# Substitutions in a minibinder against calpastatin

The target is calpastatin from Actinomycetes.

Target sequence: MTDDSPDLERFVRAQDAGGTYASALTELRAGTKRGHWMWFVLPQVSGLGRSETARTYAVSGLREARAYLRHPILGPRLRECADALDALDTDDPVRVLGPVDATKLRSSMTLFELAARDPEDAAPFARVLDHFFEGRRDDATTGILGS

Starting binder sequence: PFFTLAEFLERLRRQPPGSEARDTLLAYSFEDVLESASDPEFDALEEVLRDPALRARFRRFYGSHIADLAELARRRGNPRRLRQYEALRRVLAR

All structures and effects on binding described here are computed by a structure prediction model, not measured.

## Trial 1: F2I/R60I/D68R/L72M

The binder's loop residue Phe2 rests on target Arg50. In binder helix 4, Arg60 grazes target Pro99, Leu72 contacts target Trp39 and Thr53, and Asp68 salt-bridges to target Lys33 and hydrogen-bonds to His36. What happens when all four change?

Result: The variant ranks worse than the start, which remains the baseline, and has no reliable pose. Reversing the charge beside target Lys33 is a plausible cause, though no substitution is isolated.

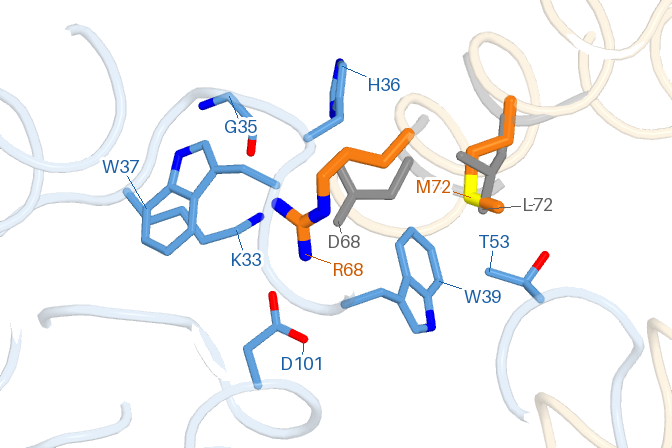
D68R and L72M overlaid on the earlier pose near target Lys33, His36 and Trp39, with old side chains gray, new ones orange and target residues blue. Throughout, dashed lines are the polar contacts of just the one model drawn; the description keeps to bonds found in a majority of the models.

## Trial 2: L69R

Binder Leu69, in helix 4, lies against target Trp39. How does arginine fare there?

Result: Predicted affinity is lower, and the binder's placement becomes uncertain. The indole ring probably suits a nonpolar neighbor better than a long, charged one.

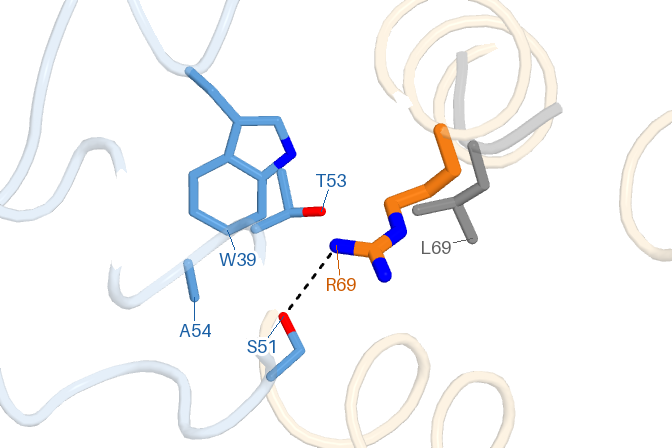
L69R with target Trp39, Ser51, Thr53 and Ala54.

## Trial 3: A27Y/Y28E/E31I/S64N

In binder helix 2, Ala27 touches target Thr103, Tyr28 hydrogen-bonds to target Gln44 and Ser107, and Glu31 hydrogen-bonds to target Trp39 and Ser51 while pairing with Lys104. Binder Ser64, in helix 4, has no steady partner. What does replacing them do?

Result: The calculation disfavors the set and settles on no pose. Isoleucine cannot make Glu31's polar bonds and glutamate lacks Tyr28's ring, either of which could explain the loss.

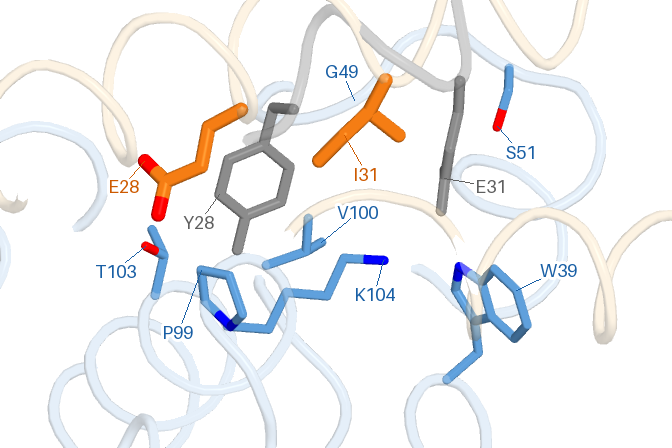
Y28E and E31I overlaid on the earlier pose near target Trp39, Ser51 and Lys104.

## Trial 4: A21S/A27L/E35K/E71D

The binder's loop residue Ala21 meets target Pro99 and Thr103, and its Ala27 also touches Thr103. Binder Glu35, in helix 2, hydrogen-bonds to the backbone of target Glu52 despite their like charges, and binder Glu71, in helix 4, contacts target His36. How does this combination rank?

Result: It ranks far worse, with no dependable geometry. Losing the backbone bond may outweigh any relief of charge repulsion, but the other substitutions could also contribute.

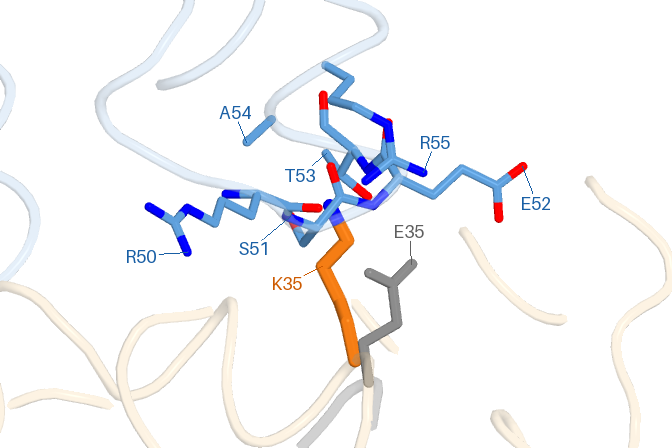
E35K overlaid on the earlier pose near target Ser51, Glu52 and Thr53.

## Trial 5: L72F/R75K

In helix 4, binder Leu72 sits against target Trp39 and Thr53, and binder Arg75 against target Phe40. What follows from keeping their chemical classes but changing their shapes?

Result: Computed binding goes down, and the new contacts cannot be assigned. A rigid ring may crowd Trp39, or lysine may cover Phe40 less well than arginine's flat guanidinium.

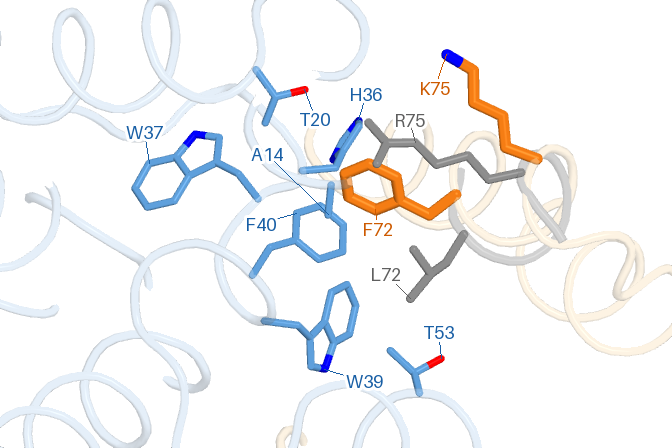
L72F and R75K overlaid on the earlier pose near target Trp39, Phe40 and Thr53.

## Trial 6: E20M

Binder Glu20 lies in a loop without lasting target contact. Does methionine make a difference?

Result: Predicted affinity is higher, and E20M joins the baseline. Met20 has no steady partner either, so the contacts do not explain the gain.

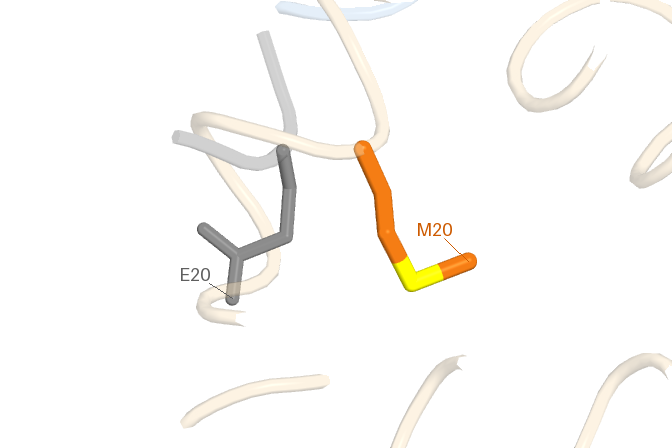
E20M, with no target residue near enough to draw.

## Trial 7: L69S

Binder Leu69 still leans on target Trp39. What does a small, polar serine do in its place?

Result: The modelled interaction gets weaker. Ser69 makes no consistent contact, and binder Arg76 loses its packing against target Thr53. Together with L69R, this suggests that the position needs both reach and nonpolar character.

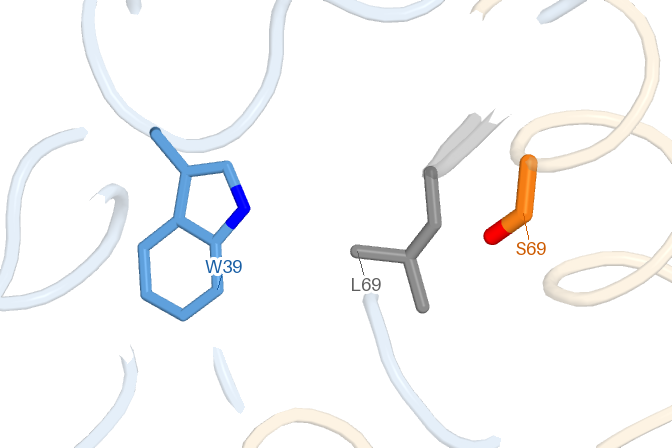
L69S beside target Trp39.

## Trial 8: F61M/D68I/E71R/R76Y

Along binder helix 4, Phe61 touches target Pro99, Asp68 bonds to target Lys33 and His36, Glu71 contacts that same histidine, and Arg76 hydrogen-bonds to target Thr53. What comes of changing this whole face?

Result: Predicted affinity is far lower, and no clear binding mode emerges. Removing Asp68's carboxylate is one likely contributor among the four.

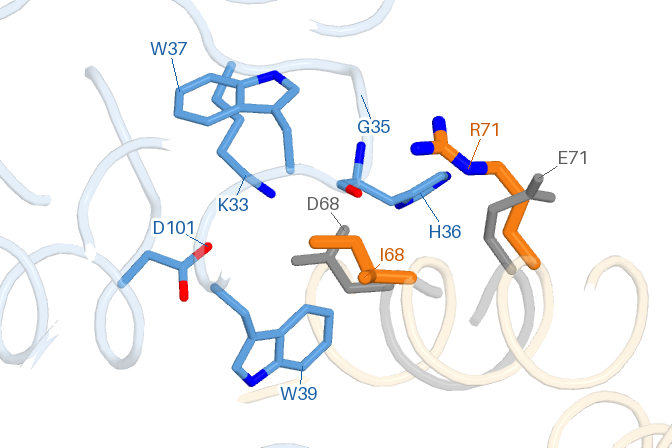
D68I and E71R overlaid on the earlier pose near target Lys33, His36 and Trp39.

## Trial 9: F2L/D32H

Binder Phe2 and Asp32 both contact target Arg50, and Asp32, in helix 2, hydrogen-bonds to the target backbone at Arg50 and Ser51. How do leucine and histidine compare?

Result: The pair is strongly disfavored by the calculation and cannot be placed reliably. Histidine may fit this loop less well than a compact acid, and leucine offers Arg50 no aromatic face.

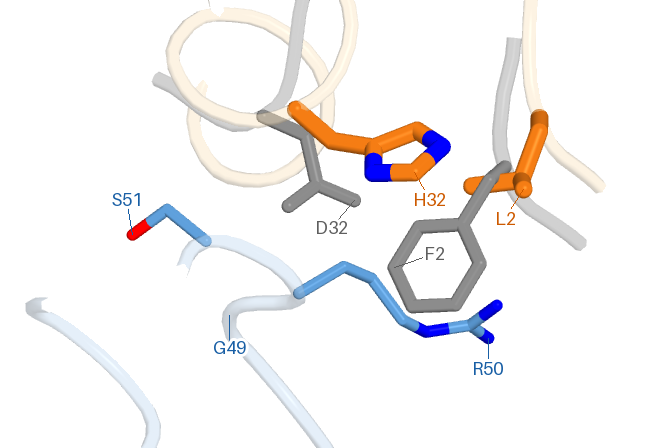
D32H and F2L with target Gly49, Arg50 and Ser51.

## Trial 10: A27N/E71V

Binder Ala27 touches target Thr103, and binder Glu71 touches target His36. What if the first becomes polar and the second nonpolar?

Result: The design ranks worse, and its pose is unresolved. Asparagine and valine both favor helices less than the residues they replace, which may matter here.

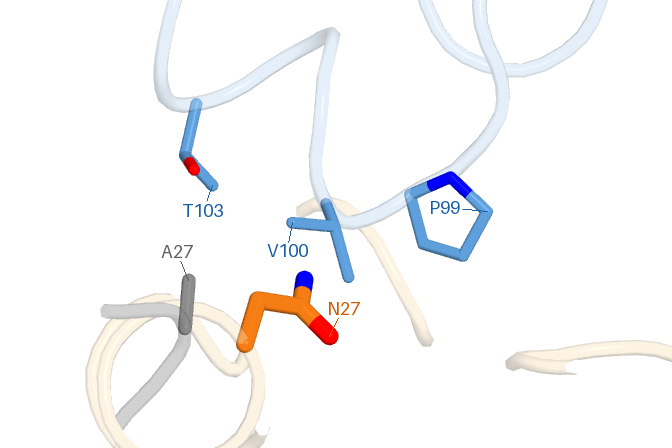
A27N with target Pro99, Val100 and Thr103.

## Trial 11: F61Y/L72M

In helix 4, binder Phe61 rests on target Pro99, and binder Leu72 on target Trp39 and Thr53. What do an added hydroxyl and a more flexible chain bring?

Result: Computed binding goes up, and both substitutions enter the baseline. Each keeps its partners, while binder Tyr28 gains contact with target Thr103 and binder Arg76 stops packing against target Thr53. Methionine may adapt to Trp39 better than leucine or phenylalanine, but the gain could equally come from Tyr61.

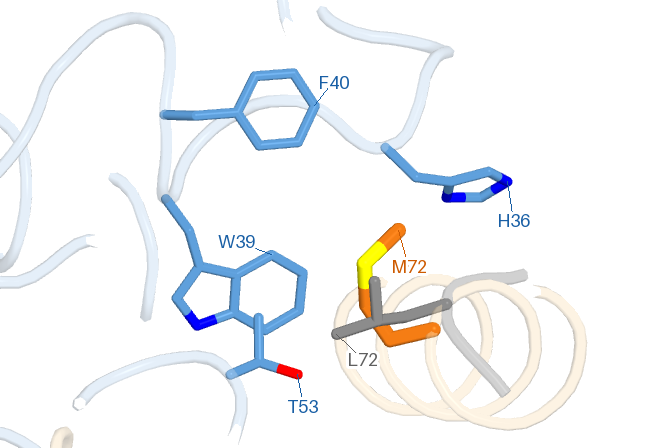
L72M with target His36, Trp39, Phe40 and Thr53.

## Trial 12: A21M/A67K

The backbone of binder Ala21 hydrogen-bonds to target Thr103, and binder Ala67, in helix 4, just brushes target His36. How do longer side chains fare?

Result: The modelled interaction weakens. Both contacts persist, and binder Met20 even reaches target Val94 and Phe133, so the contacts leave the decline unexplained.

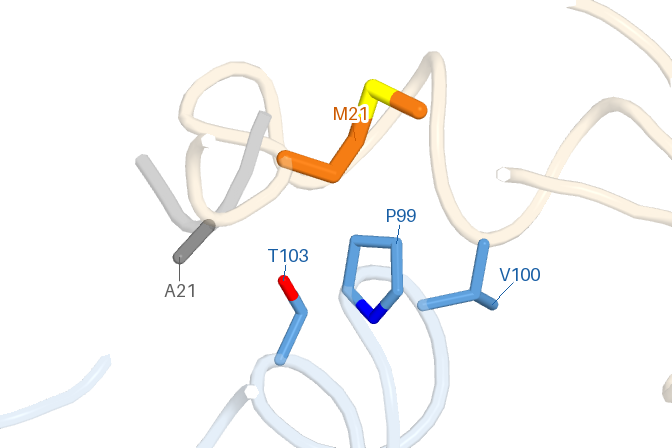
A21M with target Pro99, Val100 and Thr103.

## Trial 13: R60W/D68H

Binder Arg60 only skims target Pro99, whereas binder Asp68 bonds to target Lys33 and His36 and touches Trp39. What happens with a ring at each position?

Result: Computed binding goes down. Trp60 covers target Val94 and Pro99, but His68 retains only packing against His36. Binder Tyr28 also loses its hydrogen bond to target Ser107, and binder Glu31 its salt bridge to target Lys104. The lost polar bonds probably outweigh the added packing.

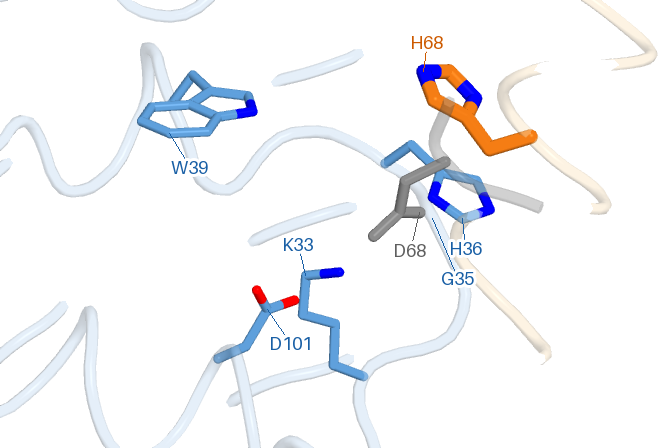
D68H with target Lys33, His36, Trp39 and Asp101.

## Trial 14: Y28S/E35H/Y62I/R75Y

Binder Tyr28 hydrogen-bonds to target Gln44 and Ser107 amid Leu48, Thr103 and Lys104, and binder Glu35 bonds to target Glu52's backbone. In binder helix 4, Tyr62 contacts target Val100, and Arg75 grazes target His36 and Phe40. How does the calculation treat their replacement?

Result: The variant ranks far worse and lacks a trustworthy pose. Serine cannot fill Tyr28's space, a likely cost that cannot be separated from the other changes.

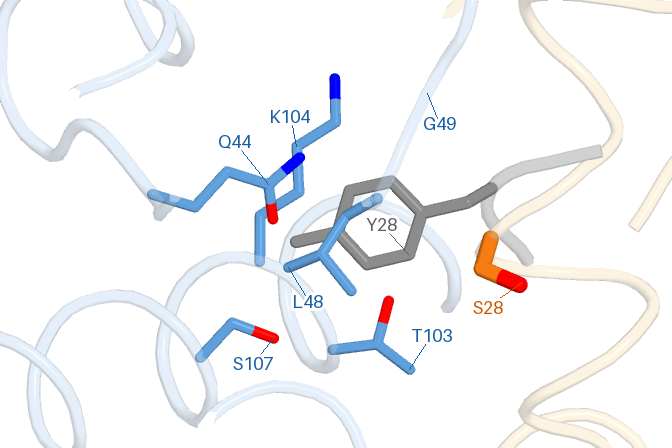
Y28S with target Gln44, Leu48, Thr103, Lys104 and Ser107.

## Trial 15: L12F/A27M/R60Y/S64Q

Binder Ala27 touches target Thr103, and binder Arg60 lightly meets target Pro99. The binder's Leu12, in helix 1, and Ser64 have no regular target partners. What do these four substitutions do?

Result: The modelled interaction gets stronger, and all four join the baseline. Met27 spans target Pro99, Val100 and Thr103, Tyr60 settles on Pro99, and Gln64 hydrogen-bonds to target Lys33's backbone. Phe12 makes no steady contact. The additions may together outweigh the loss of binder Ala21's bond to Thr103 and of binder Tyr28's packing against target Gln44.

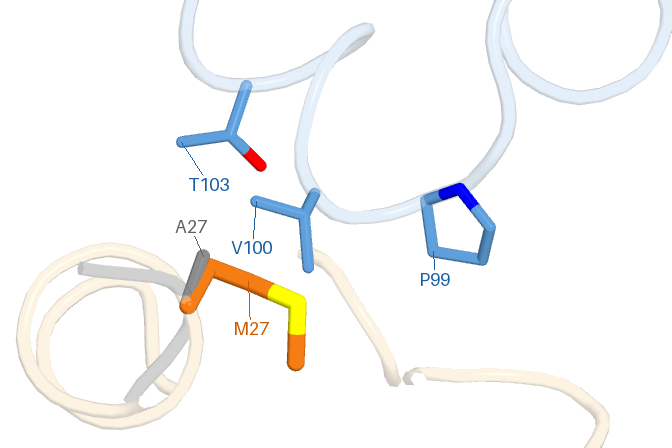
A27M with target Pro99, Val100 and Thr103.

## Trial 16: D32E/L69F

Binder Asp32 lies against target Arg50 and Ser51, and binder Leu69 against target Trp39. What is the effect of enlarging both while keeping similar chemistry?

Result: Predicted affinity falls sharply, leaving the pose in doubt. One or both sites may have little room for a larger side chain.

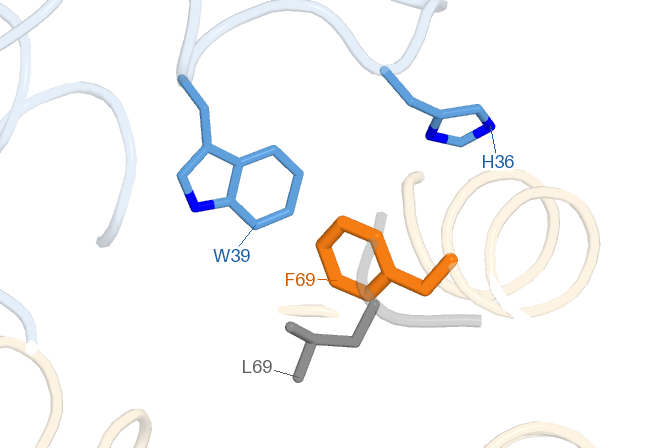
L69F overlaid on the earlier pose near target His36 and Trp39.

## Trial 17: D68E/E71I

Binder Asp68 pairs with target Lys33 and hydrogen-bonds to target His36, which binder Glu71 also touches. How do a longer acid and an isoleucine perform?

Result: The calculation strongly disfavors them. Glu68 keeps the salt bridge but loses the hydrogen bond, Ile71 still touches His36, and binder Arg22 comes near the like-charged target Arg136. Aspartate's exact reach may matter, although Ile71 could share responsibility.

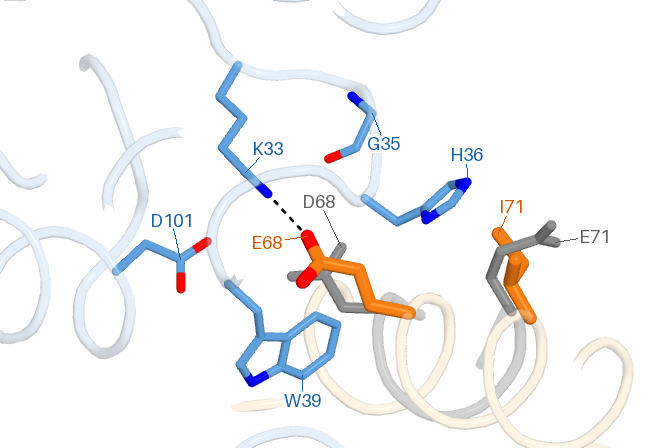
D68E and E71I with target Lys33, His36, Trp39 and Asp101.

## The final design: L12F/E20M/A27M/R60Y/F61Y/S64Q/L72M

The best design is the baseline from trial 15. It ranks far better than the start, and its interface is predicted with confidence.

Final binder sequence: PFFTLAEFLERFRRQPPGSMARDTLLMYSFEDVLESASDPEFDALEEVLRDPALRARFRYYYGQHIADLAEMARRRGNPRRLRQYEALRRVLAR

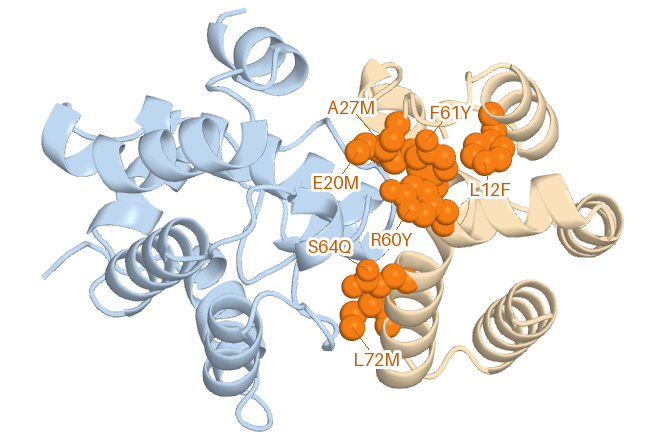
The final complex, with the target pale blue, the binder pale orange and side chains that differ from the start as orange spheres.

## What this target wants from a binder

The predictions favor an interface carried by binder helices 2 and 4. Target Trp39 is best served by nonpolar, nonaromatic side chains at binder positions 69 and 72, here leucine and methionine. The target's Pro99, Val100 and Thr103 patch suits binder Met27 and the rings of Tyr60, Tyr61 and Tyr62.

Around this packing, the favored design places specific polar groups: Tyr28 toward target Ser107, Glu31 toward target Trp39, Ser51 and Lys104, Asp32 and Glu35 along target Arg50 to Glu52, Gln64 at target Lys33's backbone, and Asp68 between target Lys33 and His36.

The clearest thing to avoid is a polar or charged replacement for Leu69, since serine and arginine are each disfavored alone. Every variant that alters Tyr28, Glu31, Asp32, Glu35, Asp68 or Glu71 also ranks worse, so the predictions favor keeping these binder residues, though that evidence comes only from combined substitutions.